The target was the large ribosomal subunit protein uL30 from the TACK group: MTSYVVVRLRGPIDTRKDIDYTMRLLHLRRKFNATIIPDDAVSLGMLQKAKDYIAWGPAKPNLVRELLLKRGRLVGGRSVTEDYLAQKTHLESEEEVFNSIASGELRLKDLEGLKPVFRLHPPRGGFKKSTKKSVSMGGETGFREDISSIVLKMI

The starting design was a 69-residue helical minibinder: NPGNIDDEDLQEYYEMLATEIEWREDEGDEMDEDDQELQRNVYALKAHPDDEELKEAFRDFLRRVLGLQ

This is the structural model for those sequences.
């Protein structure tokens, strides 16, 4: 059991409506929005439907940490804090929170008040490969084992 | 067949969409006609979670907006 970090790489202009709506349901309404999702069949099917517009890969605890602490937002616009994490999870350390989210034992939606999306920036240094091709074809989209390397440049 | 949305998958869609609607309401984002129909489906099922006619209407909506057939 694992979670995936998912980031939208291409915007909605000239996108088929069903593909764009699939990304909306993943909370990826705008380019460079990111989220963390579980590995259930519905979610994985939606990733496959939108694969040409997103990049995704297994969540690592350090990436979860960076996303939550640097880009996490609560309802009302406040940042995620250590105190919030301790209060809402009943876990003894924030590292346990990051590990639990990465493993899929804890979902973002289980954290009361947490917005299900991270608004990221374009990657520092830009994209080195085409966002119109998959990783296997020499581009940026689709599944990759090391999602951290690109997403960390976008925090 | 992704167009055959059983109750377990329907529940997963519902949970994702209730979260998305809550997020959009909090941000004040514009809602197009499909978003408004989504909202109506989510609220109807929240009020009547075991209503089979409402579940089927939600399946029909999902098939249309997600291109499932």
């Amino acid at each position: 059991m694992t979670s995936y970090v998912v980031v939208r790489l291409r915007g909605p202009i000239d996108t088929r409506k069903d593909i764009d709506y699939t990304m909306r349901l993943l909370h990826l309404r705008r380019k460079f929005n990111a989220t963390i999702i579980p590995d259930d069949a519905v979610s994985l099917g939606m990733l496959q439907k939108a694969k040409d517009y997103i990049a995704w890969g297994p969540a690592k605890p350090n990436l979860v940490r960076e996303l939550l602490l640097k880009r996490g937002r609560l309802v009302g616009g406040r940042s995620v804090t250590e105190d919030y994490l301790a209060q809402k999870t009943h876990l003894e350390s924030e590292e346990e929170v990051f590990n639990s989210i990465a493993s899929g034992e804890l979902r973002l939606k289980d954290l009361e008040g947490l917005k299900p999306v991270f608004r990221l920036h374009p990657p520092r240094g830009g994209f080195k490969k085409s966002t119109k091709k998959s990783v296997s074809m020499g581009g940026e989209t689709g599944f990759r084992e090391d999602i951290s390397s690109i997403v960390l440049k976008m925090i | 067949n992704p167009g055959n949305i059983d109750d377990e998958d329907l529940q997963e869609y519902y949970e994702m969409l209730a979260t998305e609607i809550e997020w959009r309401e909090d941000e004040g984002d514009e809602m197009d006609e499909d978003d408004q129909e989504l909202q109506r489906n989510v609220y109807a099922l929240k009020a009547h979670p075991d209503d089979e006619e409402l579940k089927e209407a939600f399946r029909d909506f999902l098939r249309r907006v997600l291109g499932l057939q």

The site on the target combined a largely nonpolar helical patch, formed by Y21, L25, V42 and M46, with loops carrying H27, P116 and V117. Much of the rest was basic, including R24, R29, K49, R107, K109, K115 and R119, although acidic D40 lay near V42. Each mutant was compared with the baseline, meaning the best design up to that point, and every change refers to the binder. None of these binders was made or assayed, so all structures and outcomes are predictions.

## Mutant 1: D9A

D9A, in helix 1, ranked about level with the starting design and was not kept. The aspartate had rested against target V42, which alanine hardly reached, and binder E15 picked up a salt bridge to target R107. The contact at position 9 seemed to count for little.

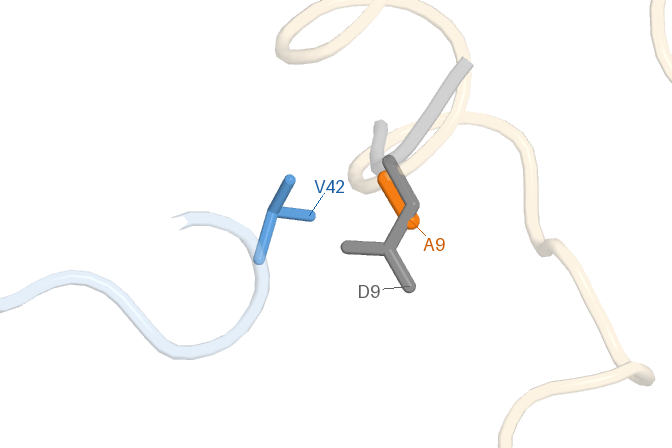
D9A beside target V42, with the old side chain in gray, the new one in orange and the target in blue. The close-ups each come from a single predicted structure, whose polar contacts are dashed; the discussion ignores those that don't recur across predictions.

## Mutant 2: W23Y

W23Y ranked higher and became the baseline. Tryptophan at this helix 1 position had lain against target K115 and P116. Tyrosine kept both contacts, reached V117 and hydrogen-bonded to R119, so a ring with a polar tip appeared to suit this target loop. Binder E15 also paired with target R107, and binder D26 met target V75.

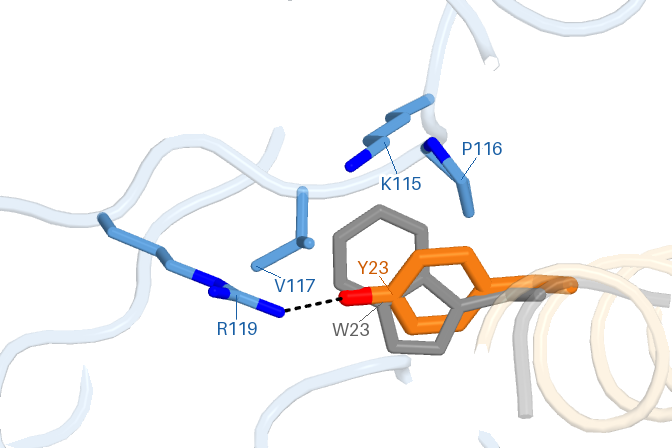
W23Y with target K115, P116, V117 and R119.

## Mutant 3: E20W+V65F

E20W+V65F ranked far lower and was dropped. In the baseline, E20 in helix 1 hydrogen-bonded to target H27, and V65 in helix 3 leaned on target Y21. The mutant could not be placed reliably on the target, leaving no new contacts to interpret. Either large ring may have crowded the interface, but their effects could not be separated.

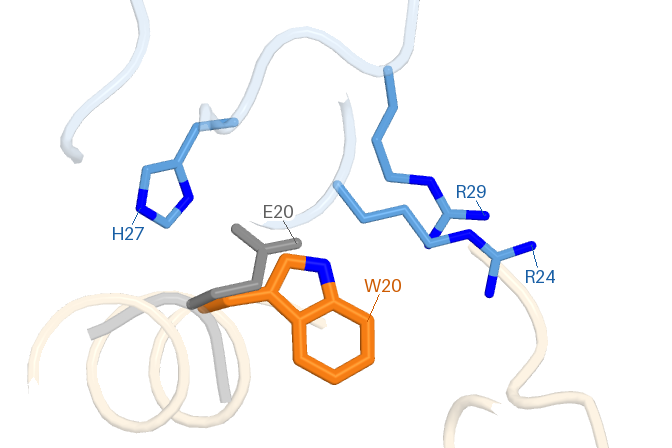
The E20W change with target R24, H27 and R29.

## Mutant 4: E12Y

With E12Y, the design ranked lower. The glutamate, in helix 1, had touched target V42 while sitting near the like charge of D40. Tyrosine removed that repulsion, contacted target P38, D40 and V42, and hydrogen-bonded to S43. Those local gains did not explain the result, although the salt bridge from binder E15 to target R107 was lost, perhaps disturbed by the bulky ring.

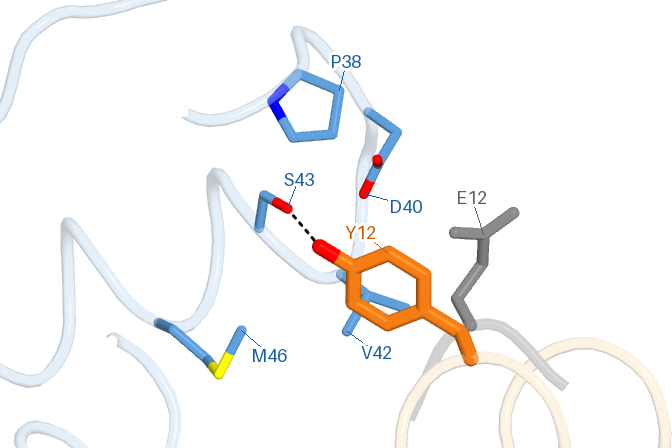
E12Y among target P38, D40, V42, S43 and M46.

## Mutant 5: L38D

L38D, in helix 2, ranked far higher and joined Y23 in the baseline. Leucine had only grazed target Y21 and L25, whereas aspartate sat against Y21, hydrogen-bonded to it and formed a salt bridge with target R24. Binder D32 gave up its own bridge to that arginine, while binder E12 gained one to target K109 and binder Y13 reached target L25. The likely benefit was that a nearly idle position now engaged the polar groups beside the nonpolar patch.

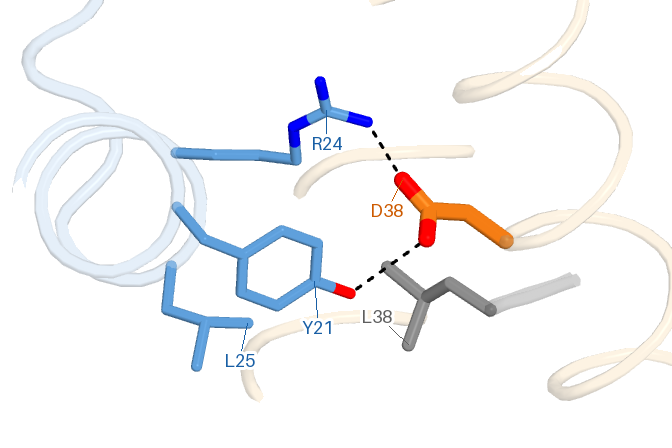
L38D with target Y21, R24 and L25.

## Mutant 6: L17A

L17A ranked far lower than the new baseline. Leucine had extended from helix 1 onto target L25, but alanine made only glancing contact with L25 and Y21. Binder D38 also lost its salt bridge to target R24, suggesting that in this background the leucine helped to hold the neighboring polar contacts in place.

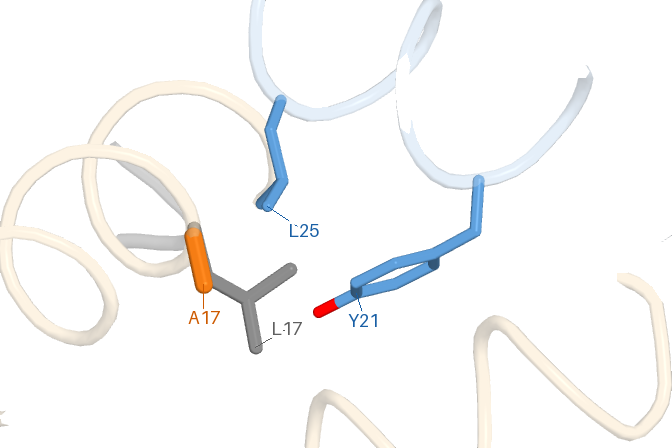
L17A opposite target Y21 and L25.

## Mutant 7: L17E

L17E also ranked far lower. Glutamate was long enough to keep the contact with target L25, and it hydrogen-bonded to target Y21, but binder D38 lost its own bond to that tyrosine. A second carboxylate, placed against a nonpolar side chain, probably competed with D38 and was costly to strip of water. New salt bridges elsewhere did not compensate.

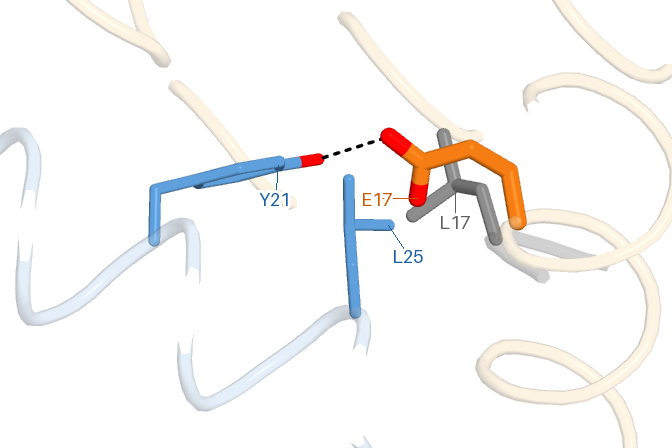
L17E opposite target Y21 and L25.

## Mutant 8: R24G

Changing the binder's own R24 to glycine, R24G, gave a design that ranked far lower. This helix 1 arginine had lain along target R29 despite their shared charge, while glycine merely brushed target P116. Next door, binder Y23 lost its contacts with target K115 and V117 and its hydrogen bond to R119. Glycine offers no side chain and tends to weaken helices, and either effect could have unseated the tyrosine.

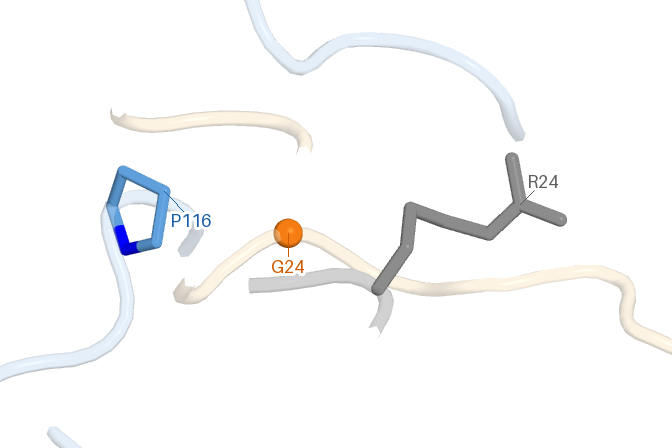
R24G near target P116, with the old binder laid onto the new pose.

## Mutant 9: E20T

E20T ranked far lower than the baseline. The glutamate had fitted against target R24 and R29, hydrogen-bonding to H27 and forming a salt bridge with R29. Threonine kept a bond to H27 and added one to the backbone of target R24, but had no charge to offer. Hydrogen bonds alone were apparently insufficient in this basic corner.

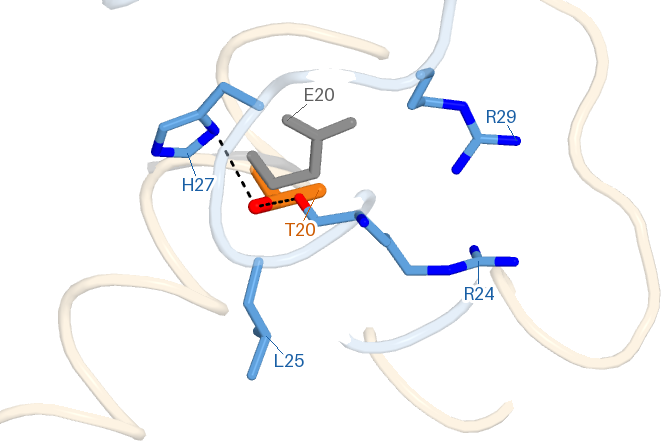
E20T with target R24, L25, H27 and R29.

## Mutant 10: E20R

The charge reversal E20R likewise ranked far lower. Arginine lost the glutamate's bonds to target H27 and R29 and brought a positive charge up against target R24. Binder Y23 also let go of target V117 and R119. Together with the threonine result, this argued that position 20 needed an acid.

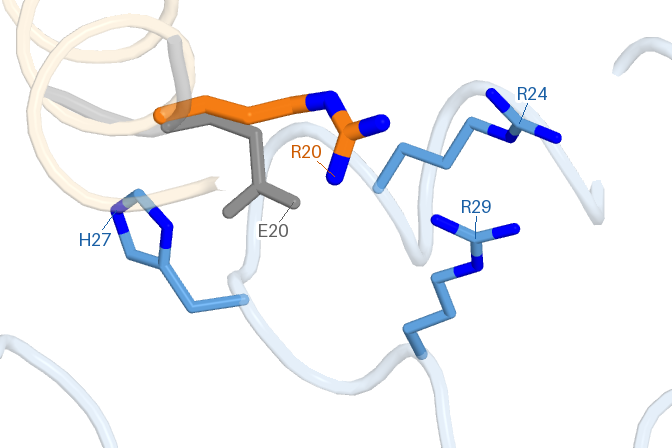
E20R with target R24, H27 and R29.

## Mutant 11: E12D

E12D left the ranking essentially unchanged and was not adopted. Aspartate still touched target V42 and still sat near the negative charge of D40, but lacked the glutamate's salt bridge to target K109. That bridge therefore looked dispensable.

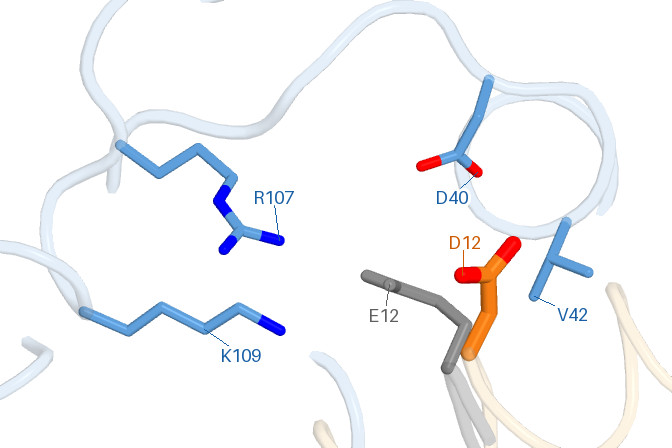
E12D with target D40, V42, R107 and K109.

## Mutant 12: L66H

L66H, in helix 3, ranked far lower. Leucine had nestled among target Y21, T22 and L25. Histidine kept the backbone hydrogen bond to target K49 and hydrogen-bonded to T22, but no longer covered Y21 or L25. A polar ring was presumably a poor replacement for leucine on this hydrophobic surface.

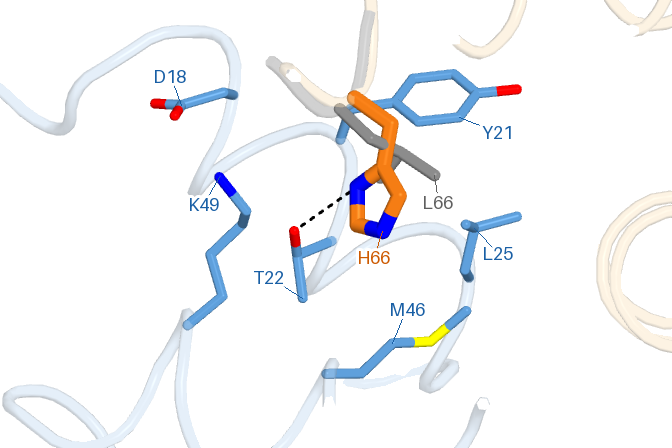
L66H among target D18, Y21, T22, L25, M46 and K49.

## Mutant 13: E12T

E12T ranked higher and was carried forward with Y23 and D38. Threonine preserved the contact with target V42 and removed the repulsion from D40, at the price of the salt bridge to K109. Elsewhere, binder M16 reached target L26 and binder D35 lost a bridge to target R29. Since aspartate had made no difference and tyrosine had ranked lower, the position seemed to prefer a side chain that was both small and uncharged.

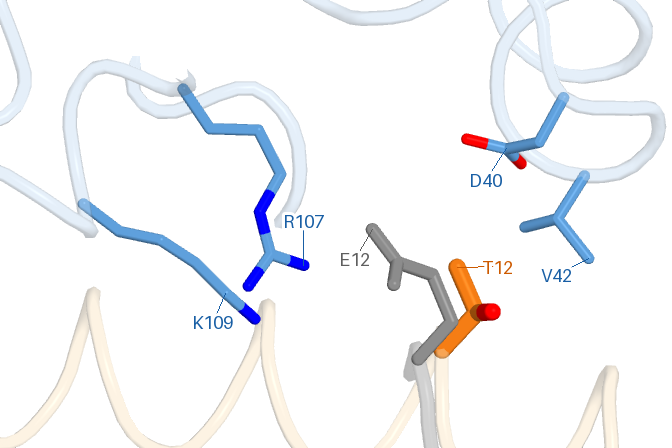
E12T with target D40, V42, R107 and K109.

## Mutant 14: Y23F

Y23F ranked lower, so tyrosine stayed. Phenylalanine lay against the same target residues, K115, P116 and V117, but could not hydrogen-bond to R119. Because the two side chains differ only by a hydroxyl, this was fairly clean evidence that the bond contributed to predicted binding.

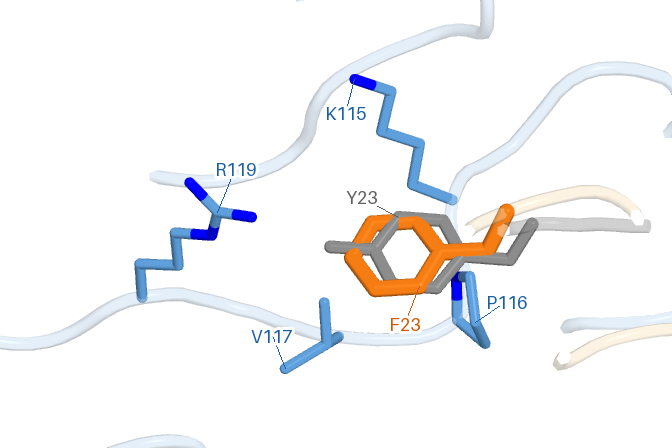
Y23F with target K115, P116, V117 and R119.

## Mutant 15: L17A with T12 present

L17A, repeated on the baseline that now carried T12, ranked about the same and was not kept. Alanine again all but lost target L25, as did binder Y13 and M16, while M16 gained target S43. This time binder D38 did not lose its salt bridge to target R24, and binder D32 added another. That may explain the contrast with mutant 6, although the contacts did not show how position 12 exerted its influence.

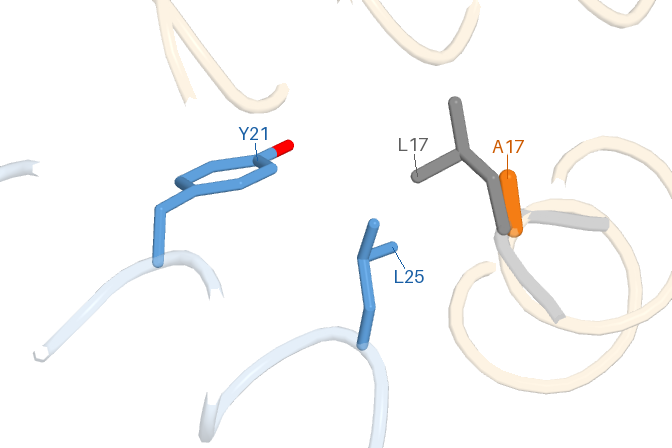
L17A beside target Y21 and L25.

## Mutant 16: Y23V

The Y23V mutant ranked lower. Valine touched only target K115, giving up the tyrosine's contacts with P116 and V117 and its hydrogen bond to R119. Binder D26 gained bonds to target K115 and the backbone of G76, but these apparently could not replace a ring spanning the loop.

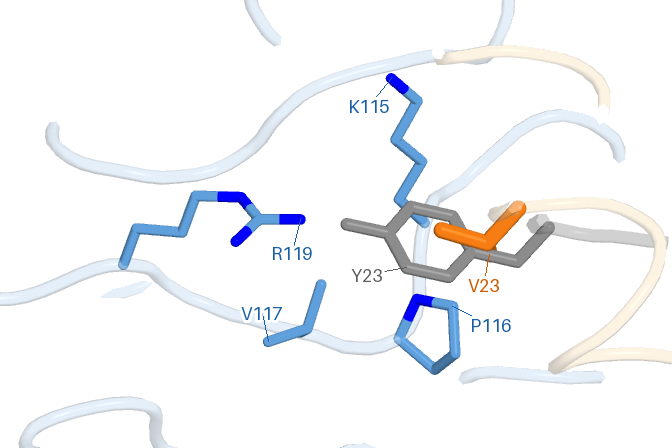
Y23V with target K115, P116, V117 and R119.

## Mutant 17: L17A+D38L

L17A+D38L ranked higher and became the baseline, returning position 38 to its starting residue. Alanine scarcely reached target L25, but the restored leucine now sat against it. The bonds from D38 to target Y21 and R24 were gone, and other binder acids took over: D35 hydrogen-bonded to Y21, D34 rested against it, and D32 paired with the arginine.

L17A alone had been neutral on the same baseline, so the gain pointed to D38L, at least in the company of A17. Since aspartate had far outranked leucine when L17 was present, the two positions seemed coupled, with the smaller residue at 17 perhaps giving L38 access to target L25.

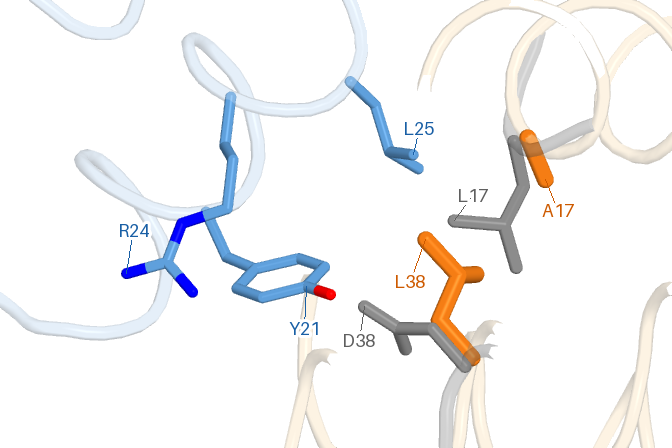
L17A+D38L with target Y21, R24 and L25.

## Mutant 18: E15D

E15D made no real difference to the ranking, and the glutamate stayed. From helix 1, E15 had formed salt bridges with target R107 and K109, whereas the shorter aspartate held only K109. Either acid seemed adequate beside this basic pair.

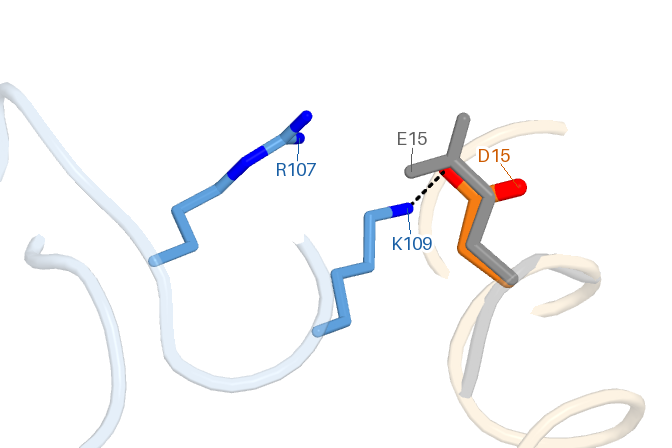
E15D with target R107 and K109.

## Mutant 19: M16L+R24L

M16L+R24L ranked on a par with the baseline and was not carried forward. In helix 1, M16 had contacted target S43 and M46, while L16 turned to target L25, which binder L38 relinquished. L24 lay against target R29 as the arginine had, without the repulsion. Set beside R24G, this suggested that position 24 needed bulk or helix support more than charge, though the two changes could have offset each other.

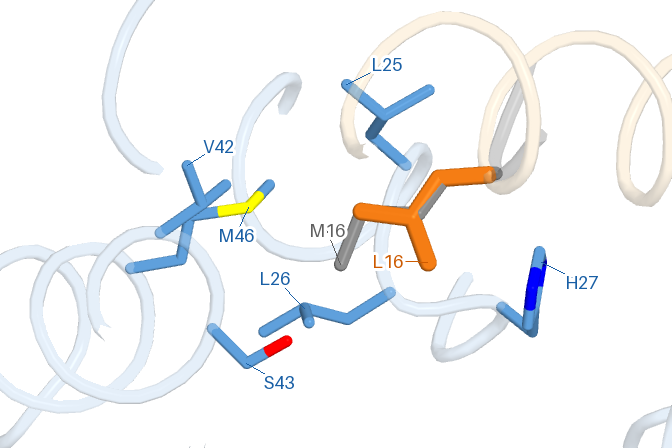
The M16L change among target L25, L26, H27, V42, S43 and M46.

## The final design and the target's preferences

The best design overall was mutant 17, which differed from the start by E12T+L17A+W23Y and ranked far higher than it: NPGNIDDEDLQTYYEMAATEIEYREDEGDEMDEDDQELQRNVYALKAHPDDEELKEAFRDFLRRVLGLQ

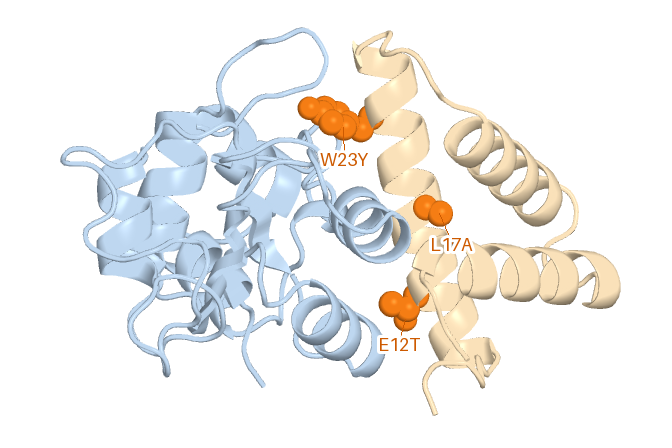
The whole final complex, with the target in pale blue, the binder in pale orange and the side chains that differ from the start as orange spheres.

The predictions favored a binder that covered the target's nonpolar patch and met the surrounding basic residues with acids. In helix 1, they favored glutamate at 20 for target H27 and R29, and tyrosine at 23, with its ring on the target's K115 to V117 loop and its hydroxyl available to R119. Position 24 did best with a substantial side chain against target R29, and position 12 with a small, neutral one near target D40. Either acid served at 15, and alanine was tolerated at 9.

Around target Y21 and L25, the predictions favored leucine at binder position 66 and a matched pair at 17 and 38. L17 went well with D38, but A17 with L38 ranked highest, in a design where binder D32 and D35 supplied the polar contacts.

The predictions disfavored a neutral or positive residue at 20, glycine at 24, loss of the hydroxyl or ring at 23, a bulky ring at 12, and glutamate at 17 or histidine at 66 against the nonpolar patch. They also argued against judging a change in only one background, since L17A ranked far lower in one setting, was neutral in another and belonged to the best design in a third.